Biochemist: Which surface of the target does this nanobody cover?

Structural biologist: The target is a bacterial S26 family signal peptidase. The binder covers a patch of short strands and adjoining loops, where exposed backbone runs beside aromatic and aliphatic side chains.

Biochemist: Here are the sequences, each numbered sequentially rather than by an antibody scheme.

Target: MRSRKYSGPRRNRRLAPAPVVLRRVNGNSMLPTLADGQLVVARQTRDLTVGDVVIVTHDGLEKIKRIEHHEGDLVYLLGDNPSESTDSRTLGWLPAKTISAKVIWPKLTT

Starting binder: QVQLVESGGGLVQVGGSLRLSCVVSGSVSSLAVMGWYRQAPGKRREMVADITFDGRTYYAGSVKGRFTISRDNAKKTSYLQMNNVKPEDTGVYYCRLLSDGEYWGQGTQVTVSS

Modelled complex:
Amino acid sequence: MRSRKYSGPRRNRRLAPAPVVLRRVNGNSMLPTLADGQLVVARQTRDLTVGDVVIVTHDGLEKIKRIEHHEGDLVYLLGDNPSESTDSRTLGWLPAKTISAKVIWPKLTT
Amino acid sequence: QVQLVESGGGLVQVGGSLRLSCVVSGSVSSLAVMGWYRQAPGKRREMVADITFDGRTYYAGSVKGRFTISRDNAKKTSYLQMNNVKPEDTGVYYCRLLSDGEYWGQGTQVTVSS
């Protein structure tokens, strides 16, 4: 007698929620919003909006920054702490594809 | 294939002016952001100025008020007007196009002398 169960619905494609990653903030570029050593959860999504805090890879290094401008496939990224941030003020506009995830926890103030 | 060609670099006296030009040739899907970057010896390449297709401009703090970026979309050209140059402006200046990809020129040397 066969157990009934059909394996659950197939998860793939755009119906499944995007994966999340856990990261530890390194440095002070996002003060006071995020502190050095603080943990964040980020969702690997292409659903990006101005004001989102995102994980971006530049020159092989992950950075955490806020989207200041978003035009098509391009972004302009700033750290919340200008004196400690290497961001679009020195890097210029960046391809949005360099963003790998957006922070979904902790809940961030606007 | 896309090529970016800078021109206008050279020697300029402190307080002087210089104008750089960058012409884009080849097939690109758009000219969304054109920019100028510079690299001094022993330093990382950094943004000097960016300009969007519709003319919004972004400048490094160190050049604000002295440098002006502009573009001529019909000629697929960007310009960097450098006024009141300082010794710290010395470096190799690179044209950048950010569109469906990222494209760089070969660089042009700017040397500010006393």

Structural biologist: All the structures and binding effects here are computed, not measured, and may be mistaken. Each variant is compared with the template, meaning the best design so far.

Biochemist: What does D50N/R56K do in the binder's CDR2?

Structural biologist: It is predicted to improve binding and becomes the template. Like Asp50, Asn50 lies against target Trp93 and hydrogen-bonds to its backbone, while Lys56 keeps the salt bridge that Arg56 makes with target Glu71. Removing a charge beside the tryptophan may help, but this pair cannot separate the two mutations.

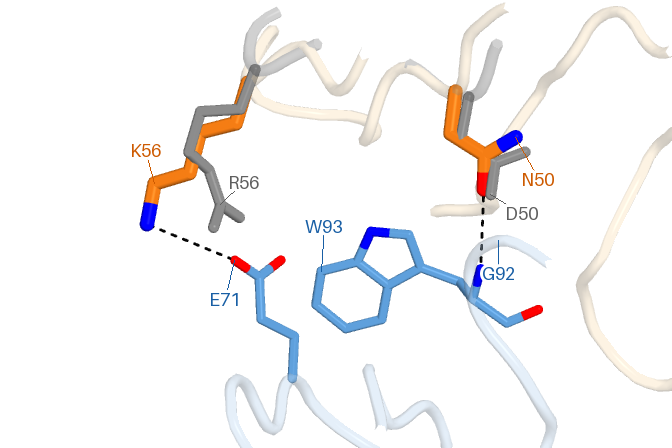
D50N/R56K near target Glu71, Gly92 and Trp93, with old side chains gray, new ones orange and target residues blue. These views use one predicted model apiece and draw its polar contacts as dashes; the description keeps to bonds found in a majority of the models.

Biochemist: And Y58V/L98M, in CDR2 and CDR3?

Structural biologist: That variant is predicted to bind far more weakly. In the template, Tyr58 rests on target His69, Tyr76 and Trp93, and Leu98 on target Leu74, Trp93, Leu94 and Pro95. The variant has no reliable docking, so its contacts are unknown. Valine may be too short to replace a ring, and methionine may fit less snugly.

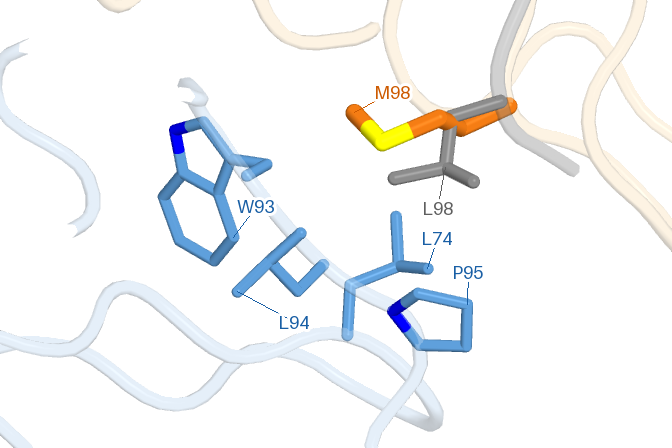
L98M overlaid on the template's pose, near target Leu74, Trp93, Leu94 and Pro95.

Biochemist: How about K56N/R96L?

Structural biologist: It is predicted to impair binding severely, leaving the binder's placement uncertain. Asparagine cannot form Lys56's salt bridge, and leucine cannot make the hydrogen bond from CDR3's Arg96 to the target's Trp93 backbone. Either loss could matter.

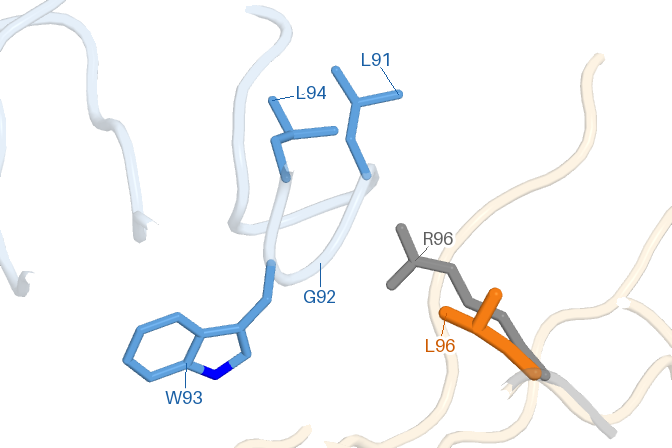
R96L beside target Leu91, Gly92, Trp93 and Leu94.

Biochemist: What happens with L31I/A32S in CDR1?

Structural biologist: This one is predicted to bind more tightly, and both mutations carry forward. Neither Leu31 nor Ala32 has a consistent contact, whereas Ile31 meets target Gly72 and Ser32 grazes target Leu74. The pair may seat the loop better at the edge of the patch.

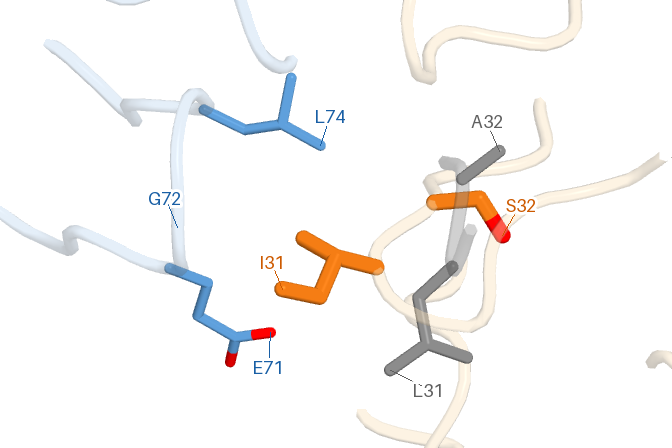
L31I/A32S near target Glu71, Gly72 and Leu74.

Biochemist: What about N50D, restoring the aspartate?

Structural biologist: It is predicted to impair binding greatly, so Asn50 stays. Both residues touch target Trp93 and hydrogen-bond to its backbone, so the contacts don't explain the difference. My inference is that shielding a charged carboxylate from water costs more here than shielding a neutral amide.

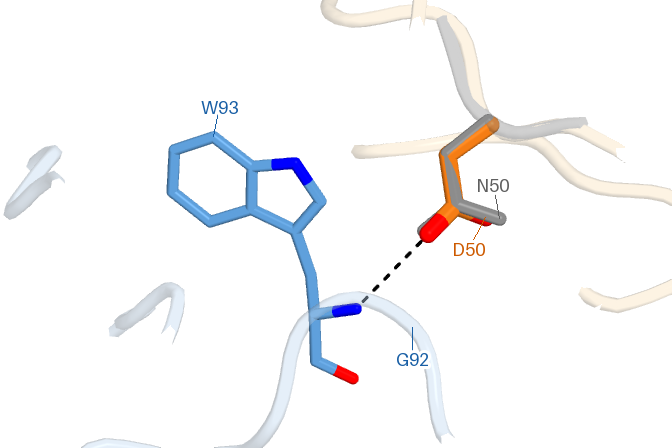
N50D beside target Gly92 and Trp93.

Biochemist: How does V33W/N50F fare?

Structural biologist: It is predicted to bind much more weakly, with no dependable arrangement of the complex. The template's Val33, in CDR1, sits against target Leu74 and Trp93. Two large rings may crowd that tryptophan, and phenylalanine also lacks Asn50's hydrogen-bonding group.

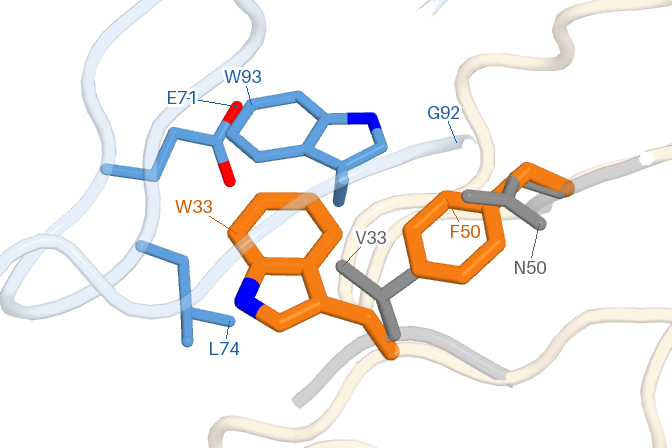
V33W/N50F overlaid on the template's pose, near target Leu74, Gly92 and Trp93.

Biochemist: And V33Y alone?

Structural biologist: That is also predicted to impair binding sharply, and the docking is unresolved. Here position 33 alone is responsible. The space valine occupies against target Leu74 and Trp93 probably cannot hold an aromatic ring.

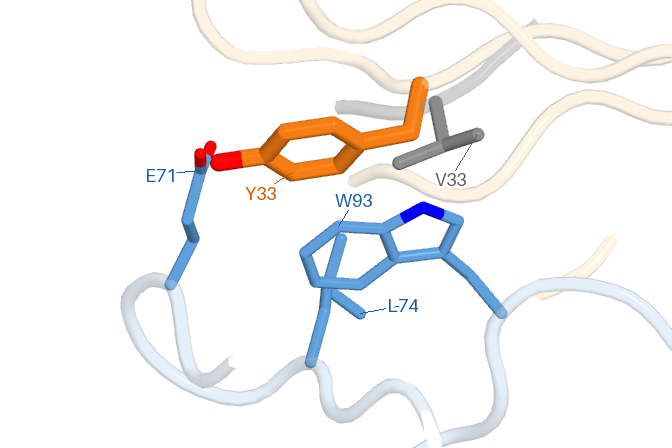
V33Y overlaid on the template's pose, near target Glu71, Leu74 and Trp93.

Biochemist: What comes of R96I/L98I in CDR3?

Structural biologist: The pair is predicted to bind far more weakly and yields no trustworthy complex. Ile96 cannot supply arginine's hydrogen bond. Ile98 is as hydrophobic as leucine but branches nearer the backbone, which might spoil the fit against target Leu94 and Pro95.

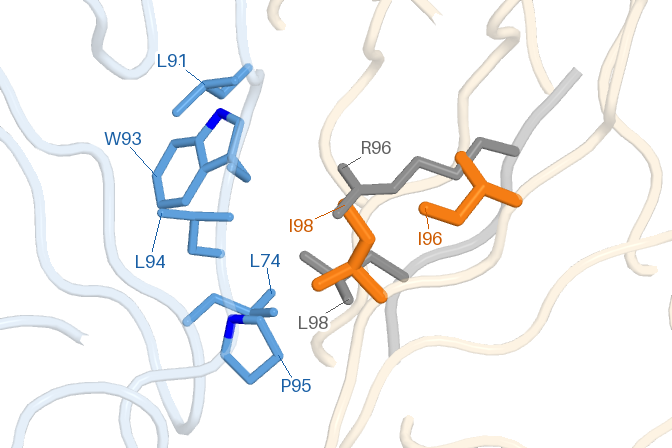
R96I/L98I near target Leu74, Leu91, Trp93, Leu94 and Pro95.

Biochemist: And V33Q/T52A?

Structural biologist: It is predicted to impair binding heavily, with no settled orientation. Val33 and CDR2's Thr52 both touch target Trp93 in the template. Glutamine brings a polar amide to a greasy spot and alanine offers less surface, so either could loosen the packing.

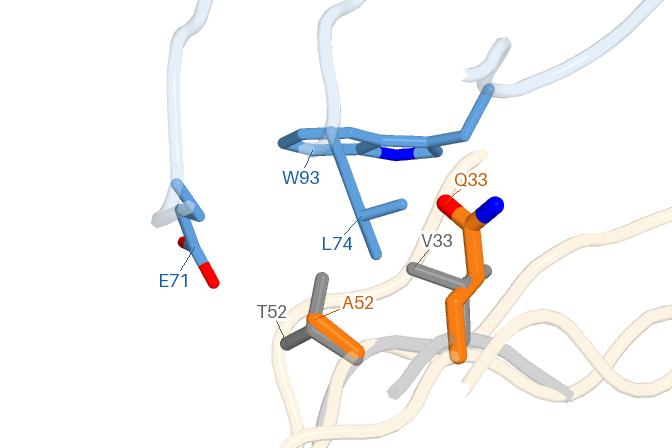
V33Q/T52A overlaid on the template's pose, near target Glu71, Leu74 and Trp93.

Biochemist: What does R96T do by itself?

Structural biologist: It is predicted to bind much more weakly, again without a convincing docking. Threonine can form hydrogen bonds, but is probably too short to reach the target's Trp93 backbone. Leucine and isoleucine also lack arginine's reach and charge, so one explanation could cover all three.

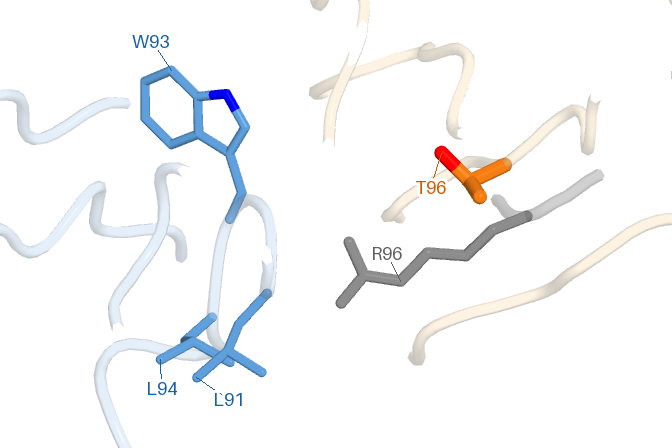
R96T beside target Leu91, Trp93 and Leu94.

Biochemist: How about S32T/Y58L?

Structural biologist: This variant is predicted to impair binding drastically, and its position on the target is unclear. Ser32 only brushes target Leu74, while Tyr58 lies among three target rings. I suspect that leucine, like valine, cannot replace a flat aromatic face, though threonine may contribute to the loss.

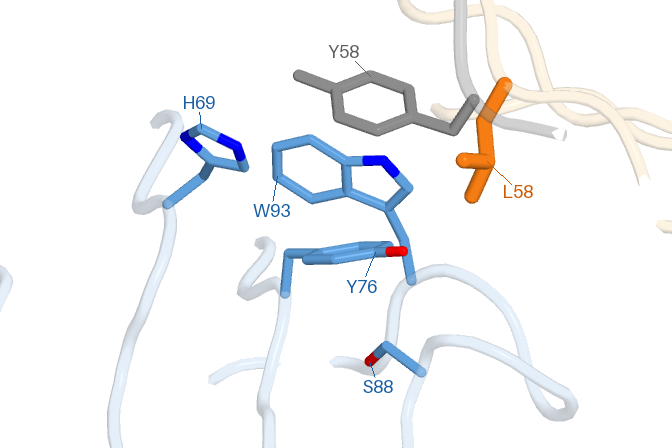
Y58L near target His69, Tyr76, Ser88 and Trp93.

Biochemist: What is the effect of V33N/D54E?

Structural biologist: It is predicted to bind far more weakly, with no clear binding geometry. Asparagine puts a polar group where Val33 meets target Leu74 and Trp93. CDR2's Asp54 already lies near the similarly charged target Glu71, and a longer glutamate might add repulsion.

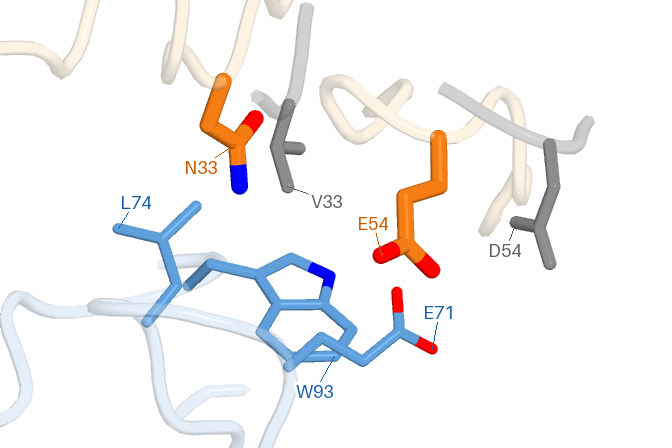
V33N/D54E near target Glu71, Leu74 and Trp93.

Biochemist: And Y58F?

Structural biologist: It is predicted to improve binding greatly and joins the template. Phe58 touches the same target residues as tyrosine does: His69, Tyr76 and Trp93. The contacts therefore don't account for the gain. Plausibly the ring supplies the packing, while tyrosine's hydroxyl gives up water without finding a good partner.

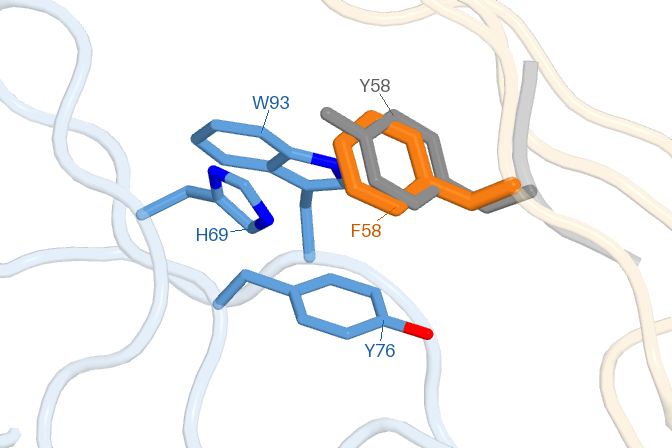
Y58F among target His69, Tyr76 and Trp93.

Biochemist: What about V33I/S99G, in CDR1 and CDR3?

Structural biologist: It is predicted to leave binding about the same, so the template stands. In this template Val33 touches only target Trp93, and Ile33 reaches target Leu74 as well. However, the binder's Ile31, which rests on Leu74 in the template, shifts to target Glu71, so the changes may cancel. Gly99, like Ser99, just skims Leu74.

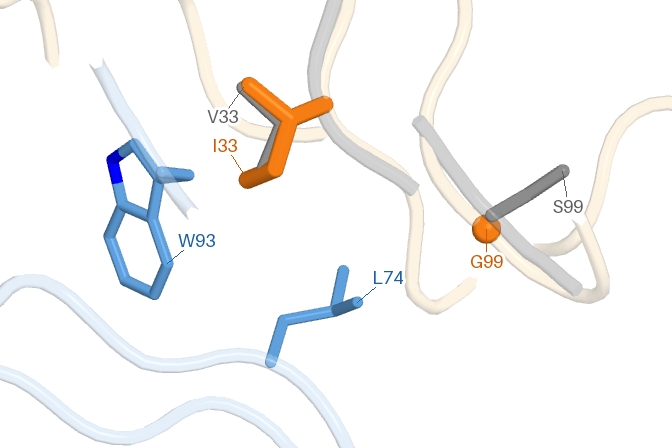
V33I/S99G near target Leu74 and Trp93.

Biochemist: How does N50H/F58Y do?

Structural biologist: The pair is predicted to impair binding strongly, and no credible complex emerges. Tyr58 undoes a favorable mutation, but earlier templates dock with it. That suggests histidine adds trouble, perhaps by being too bulky for Asn50's place against target Trp93.

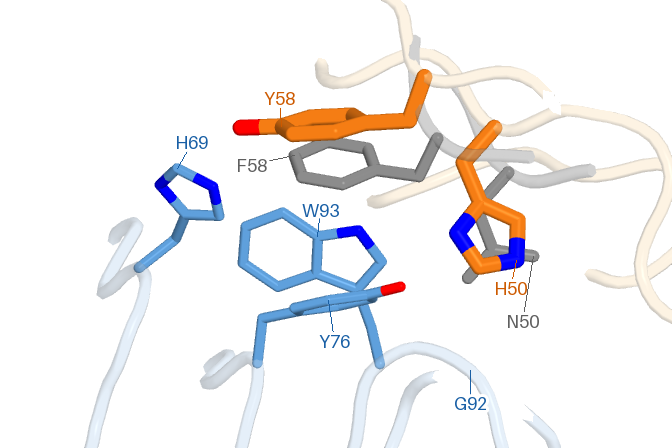
N50H/F58Y near target His69, Tyr76, Gly92 and Trp93.

Biochemist: And N50T/L98I?

Structural biologist: It is predicted to bind much more weakly, with the docking undetermined. Threonine may not reach the backbone that Asn50 bonds to, and isoleucine may disturb Leu98's fit against target Leu74, Trp93, Leu94 and Pro95. Neither mutation appears alone, so I cannot divide the blame.

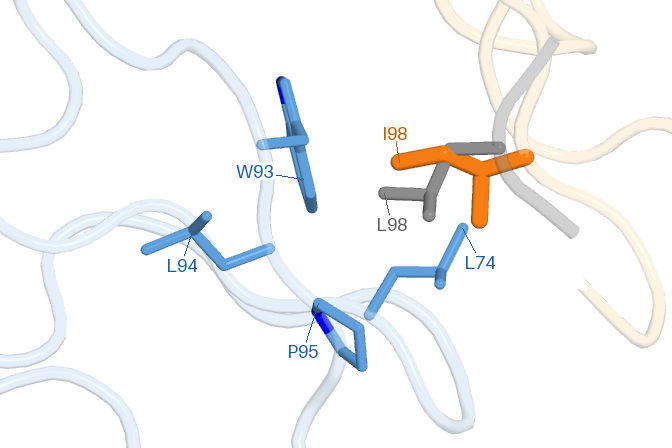
L98I overlaid on the template's pose, near target Leu74, Trp93, Leu94 and Pro95.

Biochemist: Which design comes out best overall?

Structural biologist: The one carrying L31I/A32S/D50N/R56K/Y58F. It is predicted to bind far more tightly than the starting binder, with a confidently modelled interface.

Final binder: QVQLVESGGGLVQVGGSLRLSCVVSGSVSSISVMGWYRQAPGKRREMVANITFDGKTFYAGSVKGRFTISRDNAKKTSYLQMNNVKPEDTGVYYCRLLSDGEYWGQGTQVTVSS

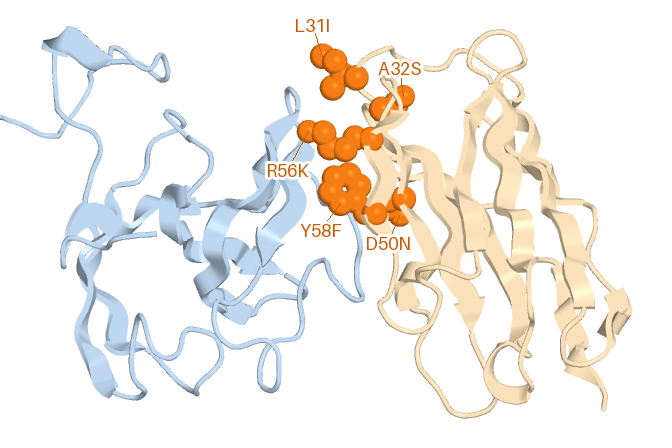
The final complex, with the target pale blue, the binder pale orange and side chains that differ from the start as orange spheres.

Biochemist: So what does this target want from a binder?

Structural biologist: The predictions favor a close fit around target Trp93. Binder Val33, Asn50, Thr52, Phe58 and Leu98 surround it, while Asn50 and Arg96 hydrogen-bond to its backbone. The clearest preferences, from single mutations, are a neutral amide over a carboxylate at 50, phenylalanine over tyrosine at 58, long, charged arginine over threonine at 96, and compact valine over tyrosine at 33, where isoleucine also seems tolerated. Keeping Thr52 and Leu98 looks prudent, although they change only in pairs.

The binder's framework extends the interface, though no variant probes it. Tyr37 hydrogen-bonds to the backbone of target Leu91, Met47 pairs its backbone with target Thr90, and Glu46 rests against that threonine. At the rim, Ile31 covers target Leu74. Lys56's salt bridge is not among the final contacts, so it appears less central.

The predictions argue against bulky rings or polar amides at 33, negative charge or rings at 50, aliphatic replacements at 58 and shortening Arg96, though several of these warnings rest on paired mutations. They favor small adjustments that keep the backbone hydrogen bonds and shed charge or polarity that the surface around Trp93 seems unable to satisfy.